# Designing a nanobody against a DUF3826 protein

The target is a DUF3826 domain-containing protein from Bacteroidota.

Target sequence: MTNHLTAVKDWHNAHPVTENPGGVNPATGNAFSNLDWEVIYCSQKPKTVHENLMNVLNAELSPEQVEMILDKYTIGKVAFTLKGYEAIVPDLTDKERAEILKNLKQAREQAIDYKSMKEISAIFEIYKTKCEQYLNNNGRSWRQLFKNYVDKRNAEKATQNKK

Starting nanobody, numbered sequentially along the chain: QVQLVESGGGLVQAGGSLRLSCAASRRISSYISMAWFRQAPGKEREFVAKINLFDDSTTYGDSVKGRFTISRDKGKNTVYLQMDSLKPEDTAVYYCAAEYYDFDTPDRDSTIYWGQGTQVTVSS

Predicted structure:
């Protein structure tokens, strides 16, 4: 991991952000700001650096050990975020869970190309947006489920605050 | 790390109008509500207007009801405050606020985020 972080830093130094190409930020629905570009899309993947790390990890470690390294790098965001979806979506099916997990694992793997929790969080936001789109396309109403969850939490807080 | 950016403030004569904008970062689907507050020098922060992002219902402070309108662009994290019939007592720094729920926190609860504010000055 240390050699990988050095290679990621060297790659970004060699490919500095120079211009915002424009477009719509899928997480906000607004045009990409220069800050958004720096955080989410200006950090283009160092494909060779990424592949070298993954090849070394896969060659020297079991699949379980590789998963543990990626999870530690992202401080358990995959499992933690999945628990959030399970709390919001009642009766989450095995198929839905698998698709959400696939997206979160893609976010986790992309996160190793960046150095900060700010960047890691921005990458996960993109994949959480994809998960919401998937759930809506799969017959759920994500916005209504989210409202139901918020209302439930607010009712619980109001009960705790009495007396 | 929600970021809120207000714009549209400035100097206007009494009886005039201004339109404030607030653009918010992060996922549109995770916002619960957005609101405007204001603070004049030496005074406490005062509620101005709120929009519920689930059903677009609105609430206004008594001092601005009938003169100010909060609205939003559907499909965007942008809210507006249309301020008509402005009075010198409307002079303040106007702050955007947003209630946001983030799955990435251990408590899985909502947080209130604040913008840096935009100055509105109404001359007599």
């Amino acid at each position: 991991m240390t050699n990988h972080l050095t290679a990621v830093k060297d790659w970004h130094n060699a490919h500095p952000v120079t211009e915002n190409p424009g477009g719509v930020n899928p997480a906000t629905g607004n045009a990409f700001s220069n800050l958004d570009w720096e955080v989410i899309y200006c950090s283009q993947k160092p494909k060779t650096v990424h592949e070298n790390l993954m090849n070394v990890l896969n060659a020297e470690l079991s699949p379980e050990q590789v998963e543990m390294i990626l999870d530690k790098y992202t401080i358990g965001k995959v499992a933690f975020t999945l628990k959030g979806y399970e709390a919001i979506v009642p009766d989450l099916t095995d198929k839905e869970r698998a698709e959400i997990l696939k997206n979160l694992k893609q976010a986790r793997e992309q996160a190793i190309d960046y150095k900060s929790m700010k960047e890691i969080s921005a990458i996960f936001e993109i994949y959480k947006t994809k998960c919401e789109q998937y759930l809506n396309n799969n017959g759920r109403s994500w916005r209504q489920l989210f409202k139901n969850y918020v209302d439930k939490r607010n009712a619980e807080k109001a009960t705790q605050n009495k007396k | 790390q929600v970021q809120l950016v207000e714009s549209g403030g400035g100097l206007v004569q009494a009886g005039g109008s201004l339109r404030l904008s607030c653009a918010a970062s992060r996922r549109i689907s995770s916002y619960i509500s957005m609101a405007w507050f204001r603070q004049a020098p030496g005074k406490e922060r005062e509620f101005v207007a709120k929009i519920n992002l689930f059903d677009d219902s609105t609430t206004y402070g008594d001092s601005v009801k009938g003169r100010f309108t909060i609205s939003r662009d559907k499909g965007k994290n942008t809210v507006y405050l249309q301020m008509d019939s402005l009075k010198p007592e409307d002079t303040a720094v106007y702050y955007c606020a947003a209630e946001y729920y983030d799955f990435d926190t251990p408590d899985r609860d909502s947080t209130i985020y604040w913008g840096q504010g935009t100055q509105v000055t109404v001359s007599s």

All structures and changes in binding here are computed, and none has been confirmed by measurement.

## 1. S30T, F54L and R108P

The binder's Ser30 in CDR1 only grazes the target. Its Phe54 in CDR2 packs against target Arg143, Phe146 and Lys147, while Arg108 in CDR3 lies against target Phe80 and Lys83 and hydrogen-bonds to the Phe80 backbone. The model says this mutant strengthens the interface, and it becomes the baseline.

Thr30 now packs on target Phe146, Leu54 covers Phe146, Lys147 and Val150, and Pro108 makes little contact. Better nonpolar coverage around Phe146 may explain the gain, but no single change can take the credit.

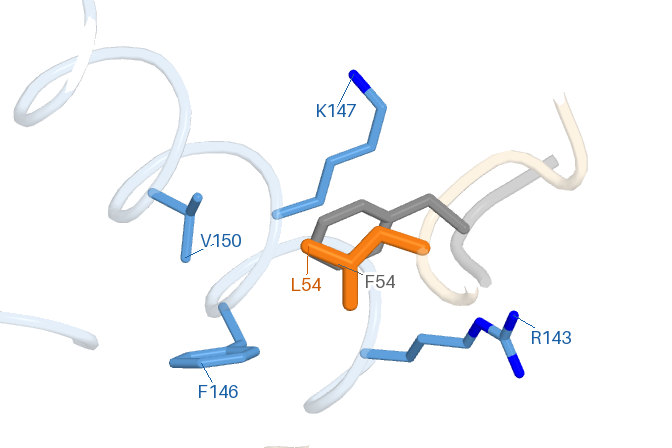
F54L beside target Arg143, Phe146, Lys147 and Val150, with the old side chain gray, the new one orange and target residues blue. Throughout, dashed lines are the polar contacts of just the one model drawn; the discussion ignores those that don't recur across predictions.

## 2. R26L, S29N and T30M

In CDR1, Arg26 rests on target Leu35 and Ala122, Ser29 hydrogen-bonds to target Glu132, and Thr30 touches target Phe146. The predicted effect on binding is roughly neutral, so the baseline stays.

Leu26 hardly reaches the target. Asn29 packs on target Trp142 and bonds through its backbone to Arg143, while Met30 spans Trp142 and Phe146. Gains and losses may cancel.

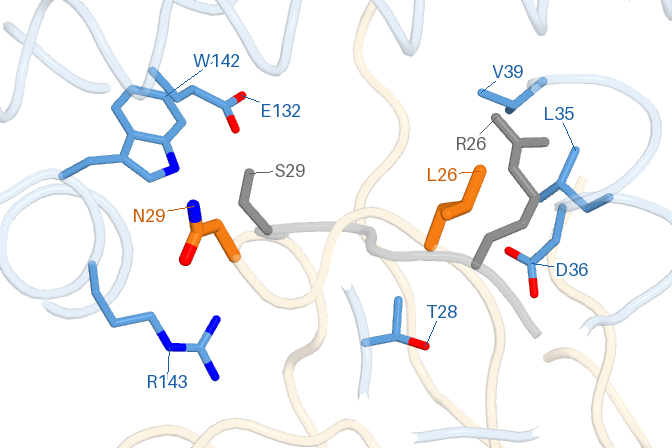
R26L and S29N with target Thr28, Leu35, Glu132, Trp142 and Arg143.

## 3. I32A

Ile32 of CDR1 packs against target Phe146 and Val150. Compared with the baseline, I32A is predicted to bind worse and is dropped.

Alanine only brushes Val150, and the binder's Thr30 also loses its packing on Phe146. A methyl group is probably too short to cover this hydrophobic helix face.

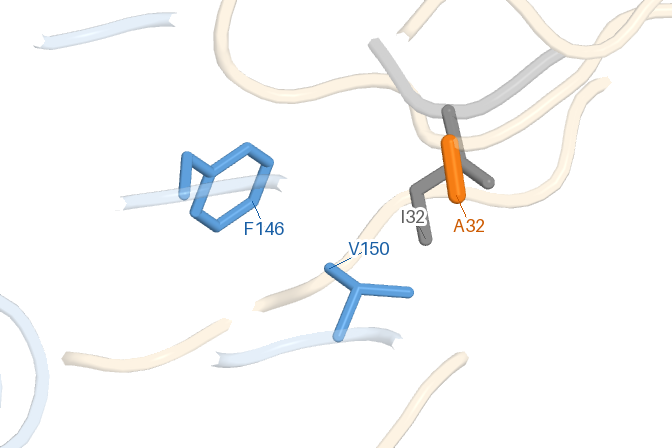
I32A beside target Phe146 and Val150.

## 4. S29K, F103Q and D109E

The binder's Ser29 bonds to target Glu132. In CDR3, Phe103 sits among target Thr81, Gly84, Tyr85, Ile88 and Lys128, and Asp109 forms a salt bridge with target Lys157. This mutant is expected to lose much of its affinity and is discarded.

The model cannot place it reliably, so there are no new contacts to read. Polar glutamine in a largely nonpolar site is one suspect, though the changes cannot be separated.

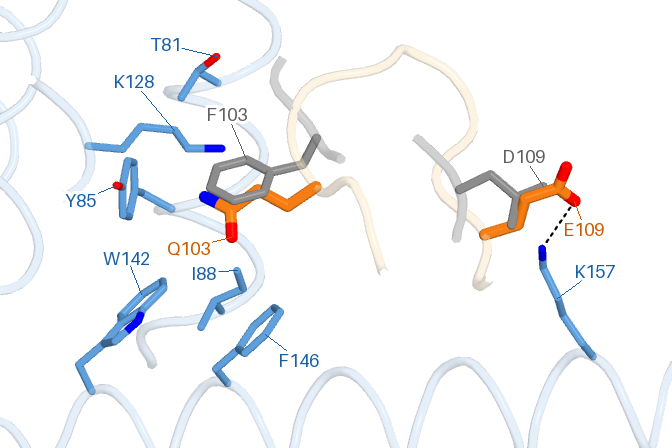
F103Q and D109E with target Thr81, Tyr85, Ile88, Lys128 and Lys157.

## 5. Y101W

Tyr101 in CDR3 packs on target Phe146, Tyr149 and Arg153, and hydrogen-bonds to the latter two. For Y101W the computed verdict is unfavorable, and tyrosine stays.

Tryptophan keeps the packing but loses the hydrogen bonds. A larger ring apparently cannot replace a well-placed hydroxyl.

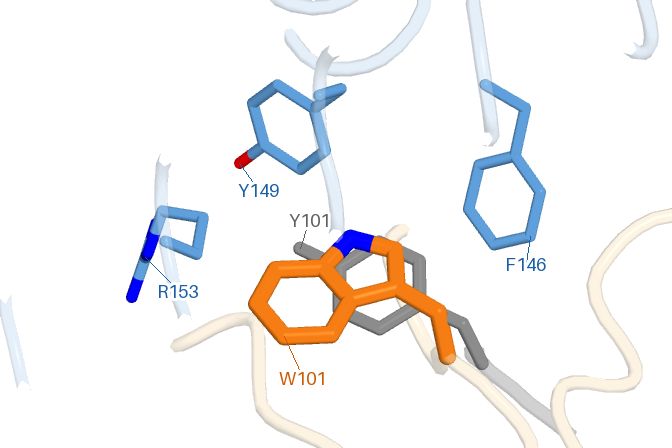
Y101W with target Phe146, Tyr149 and Arg153.

## 6. F103H

The binder's Phe103 lies against target Thr81, Gly84, Tyr85, Ile88 and Lys128. Predicted binding with histidine is worse than the baseline's, so the change is dropped.

His103 occupies the same site but no longer packs on Lys128. Its smaller, more polar ring probably suits these surroundings less well.

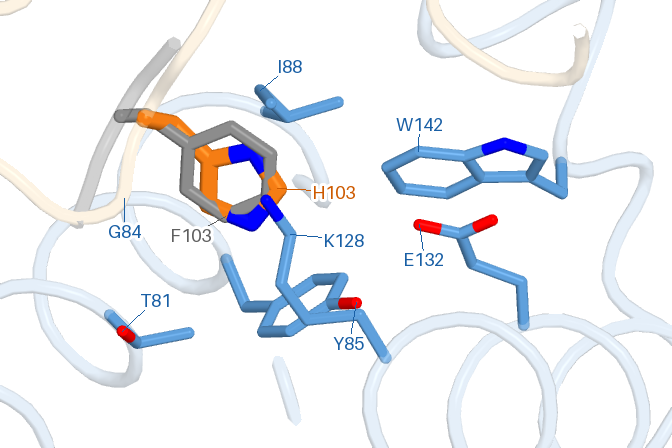
F103H among target Thr81, Gly84, Tyr85, Ile88 and Lys128.

## 7. S29G

Ser29 of CDR1 hydrogen-bonds to target Glu132. The model says that removing its side chain strengthens the interface, and S29G joins the baseline.

The Gly29 backbone bonds to target Trp142 and Arg143, and the binder's Ile28 gains packing and a backbone bond with Arg143. Glycine's flexibility may let the loop settle against this helix, outweighing the lost serine bond.

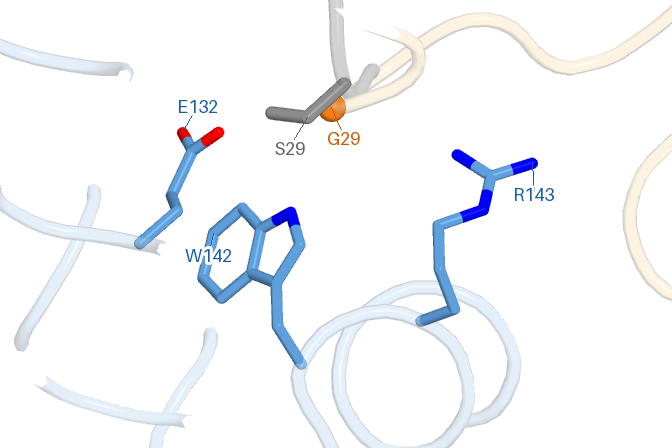
S29G near target Glu132, Trp142 and Arg143.

## 8. R27K

Arg27 in CDR1 packs on target Thr129 and Glu132 and forms a salt bridge with Glu132. The R27K mutant is predicted to lose a great deal of affinity and is set aside.

Lys27 merely skims target Thr28 and Asn30, and the framework's Ala23 and Ala24 lose their hold on Asn30. Charge alone seems insufficient: arginine's longer reach and broad guanidinium group probably anchor the loop.

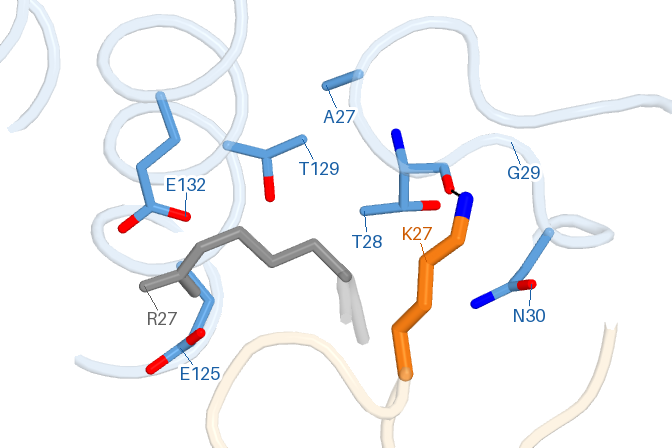
R27K with target Thr28, Asn30, Glu125, Thr129 and Glu132.

## 9. Y101I

The binder's Tyr101 combines packing on target Phe146, Tyr149 and Arg153 with hydrogen bonding. For isoleucine here, the predicted verdict is strongly unfavorable, and the baseline is kept.

Ile101 still touches Phe146 and Arg153 but loses Tyr149 and the hydrogen bonds. Some CDR1 backbone bonds also disappear. Tryptophan at least preserved the packing, which suggests that both ring and hydroxyl contribute.

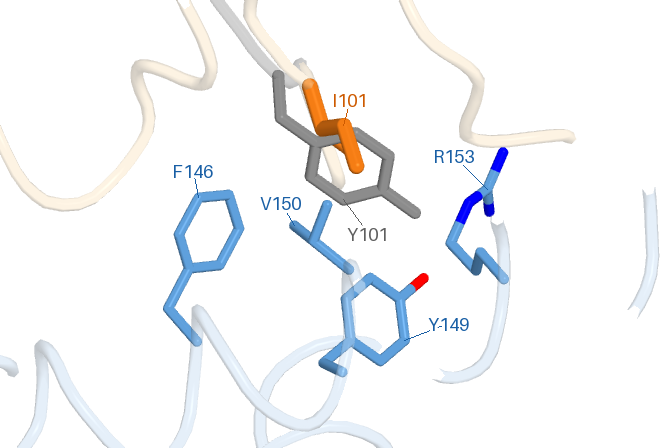
Y101I beside target Phe146, Tyr149, Val150 and Arg153.

## 10. R27Q, L53N and L54W

The binder's Arg27 pairs with target Glu132. In CDR2, Leu53 bonds through its backbone to target Arg143, and Leu54 packs on target Phe146, Lys147 and Val150. The mutant's computed binding is far worse than the baseline's, and it is rejected.

Gln27 loses the salt bridge and makes only faint contact. Asn53 keeps the backbone bond, while Trp54 misses Val150. Given the lysine result, losing Arg27 may be enough, though the CDR2 changes could contribute.

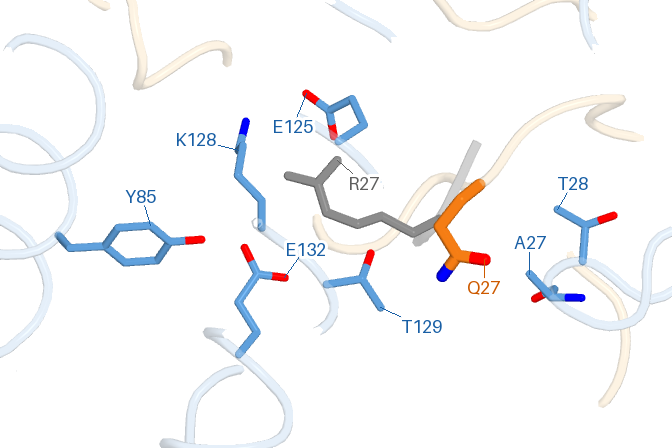
R27Q with target Ala27, Thr28, Glu125, Thr129 and Glu132.

## 11. D109S

Asp109 in CDR3 forms a salt bridge with target Lys157. The model says D109S weakens the interface, so aspartate stays.

Ser109 makes no lasting contact with the target. Being short and uncharged, it presumably cannot replace the attraction between carboxylate and lysine.

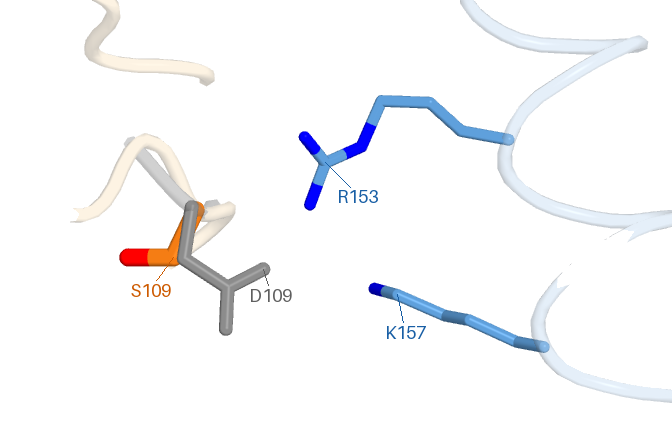
D109S near target Arg153 and Lys157.

## 12. Y31A

Tyr31 in CDR1 engages target Arg143 through a backbone hydrogen bond. The predicted effect of Y31A is favorable, and it enters the baseline.

Ala31 keeps that bond, which needs no ring. The binder's Arg27 gains hydrogen bonds to target Thr129 and the Glu125 backbone, although Ile28 loses its backbone bond to Arg143. Removing bulk may let CDR1 seat better, an indirect effect.

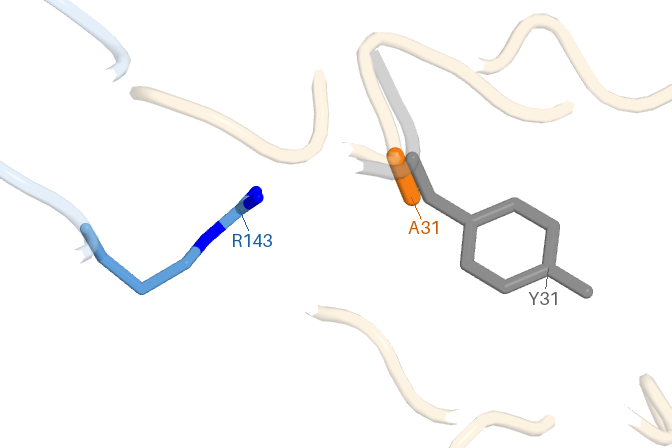
Y31A beside target Arg143.

## 13. G29F, A31K and F103L

The binder's Gly29 and Ala31 both bond through their backbones to target Arg143, and Gly29 also to Trp142. Its Phe103 fills the site around target Tyr85 and Ile88. This mutant is predicted to bind far worse than the baseline and is discarded.

No dependable pose emerges, so contacts cannot explain the loss. Crowding in CDR1, a positive charge near Arg143 and the missing ring at 103 are all possible causes.

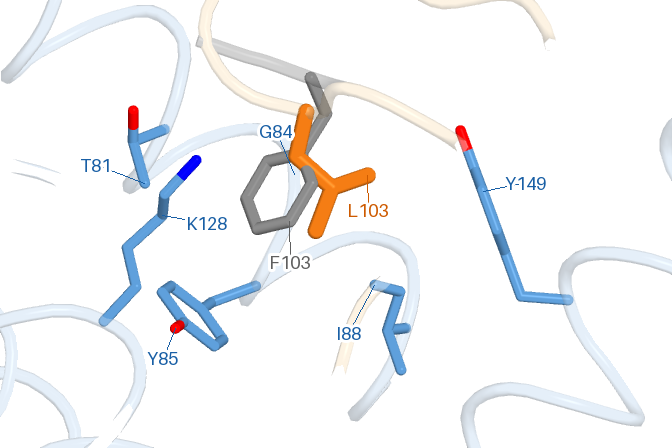
F103L among target Thr81, Gly84, Tyr85, Ile88 and Lys128.

## 14. T30F, L54E and T105L

The binder's Thr30 and Leu54 both pack on target Phe146, with Leu54 also covering Lys147 and Val150. Thr105 in CDR3 only grazes target Phe80. The mutant is expected to lose affinity heavily, and the baseline stays.

Phe30 lies against target Glu125 and Lys128 instead, and the binder's Arg27 loses its bonds to Glu125. Glu54 leaves Phe146 and Val150, while Leu105 adds little. Uncovering the hydrophobic patch and disturbing Arg27 may both be costly.

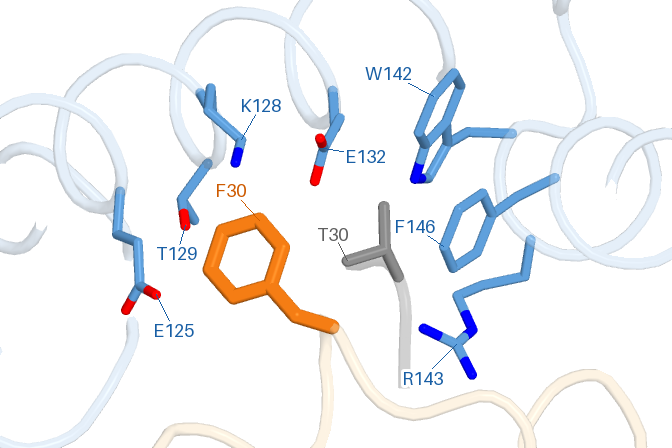
T30F with target Glu125, Lys128, Glu132, Trp142 and Phe146.

## 15. R26H, L53W and L54Q

The binder's Arg26 now packs on target Glu125, Leu53 has its backbone bond to target Arg143, and Leu54 covers the target's Phe146 and Val150 patch. The computed verdict is strongly unfavorable, and none of these changes is kept.

His26 has little contact, and Trp53 retains the backbone bond. Gln54 gains contacts with Arg143 but loses Val150. A polar group may suit this patch poorly, though the grouped changes leave the cause open.

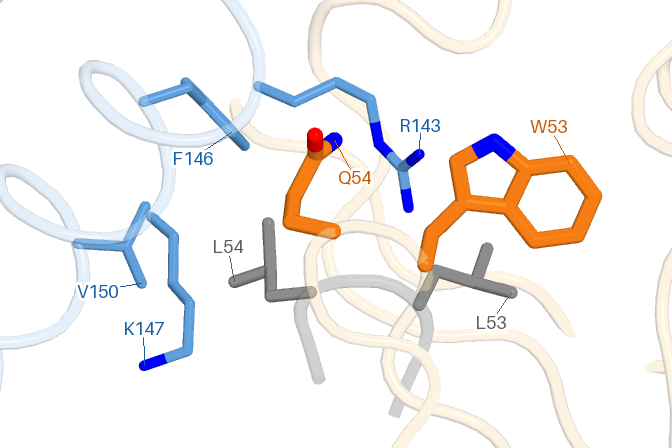
L54Q and L53W with target Arg143, Phe146, Lys147 and Val150.

## 16. G29S, T30R and Y101F

The binder's Gly29 bonds to target Trp142 and Arg143, Thr30 packs on target Phe146, and Tyr101 hydrogen-bonds to target Tyr149. Against the baseline, predicted binding is much worse, so the mutant is dropped.

Ser29 loses the Trp142 bond, and Phe101 keeps its packing without the hydrogen bond. Arg30 leaves Phe146 for salt bridges with target Glu125 and Glu132, where it may compete with the binder's Arg27. New salt bridges do not guarantee a better design.

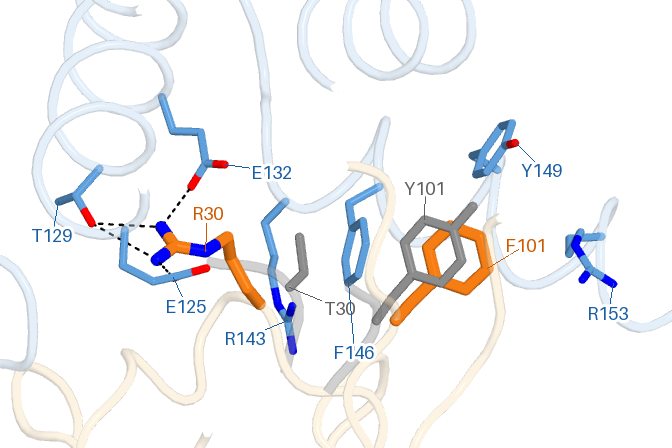
Y101F and T30R with target Glu125, Glu132, Phe146, Tyr149 and Arg153.

## 17. D104N

Asp104 in CDR3 forms a salt bridge with target Lys77 but sits near the like-charged target Glu125. The model says D104N leaves the interface about as strong, and the baseline keeps aspartate.

Asn104 hydrogen-bonds to target Thr81 and Lys128, and through its backbone to Lys77. These bonds and the relief of repulsion probably offset the lost salt bridge.

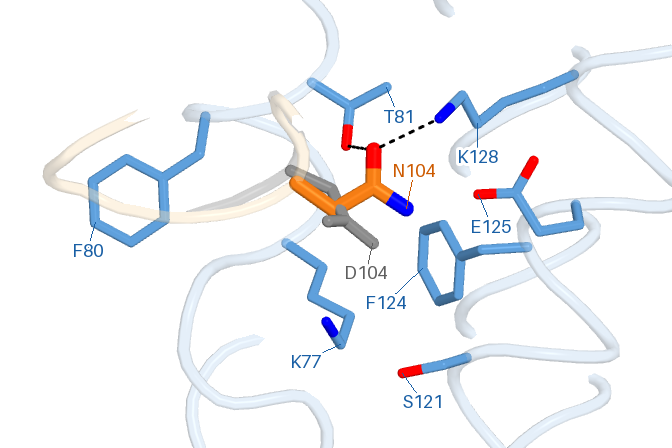
D104N with target Lys77, Thr81, Glu125 and Lys128.

## What this target wants

The best design carries S29G, S30T, Y31A, F54L and R108P. It is predicted to bind far better than the starting nanobody, with a confidently modelled interface.

Final sequence: QVQLVESGGGLVQAGGSLRLSCAASRRIGTAISMAWFRQAPGKEREFVAKINLLDDSTTYGDSVKGRFTISRDKGKNTVYLQMDSLKPEDTAVYYCAAEYYDFDTPDPDSTIYWGQGTQVTVSS

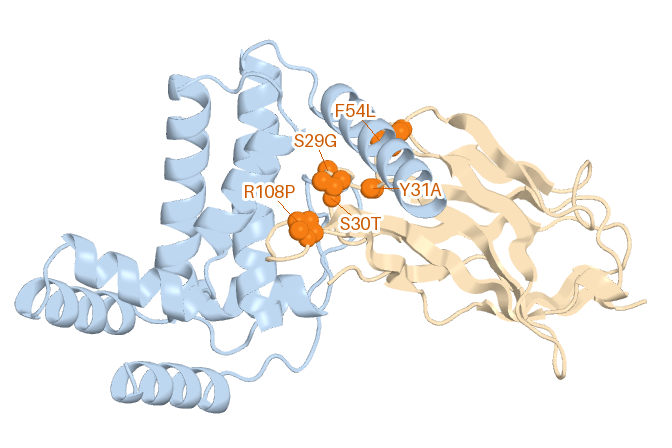
The final complex, with the target pale blue, the binder pale orange and side chains that differ from the start as orange spheres.

In CDR1, the predictions favor arginine at 27, reaching target Glu125, Thr129 and Glu132. They favor glycine at 29 and alanine at 31, where the binder's backbone bonds to the helix bearing target Trp142 and Arg143. Target Phe146 and Val150 appear to want nonpolar cover, supplied by the binder's Ile32 and Leu54, with Thr30 helping on Phe146.

In CDR3, they favor Tyr101 for ring packing and a hydrogen bond to target Tyr149, Phe103 for the site around target Tyr85 and Ile88, and Asp109 opposite target Lys157. Position 104 tolerates aspartate or asparagine.

The predictions argue against swapping Arg27, Tyr101 or Phe103 even for similar residues, shrinking Ile32, or removing the charge at 109. Polar residues at 54 and phenylalanine or arginine at 30 also look risky, though that evidence comes only from combined changes.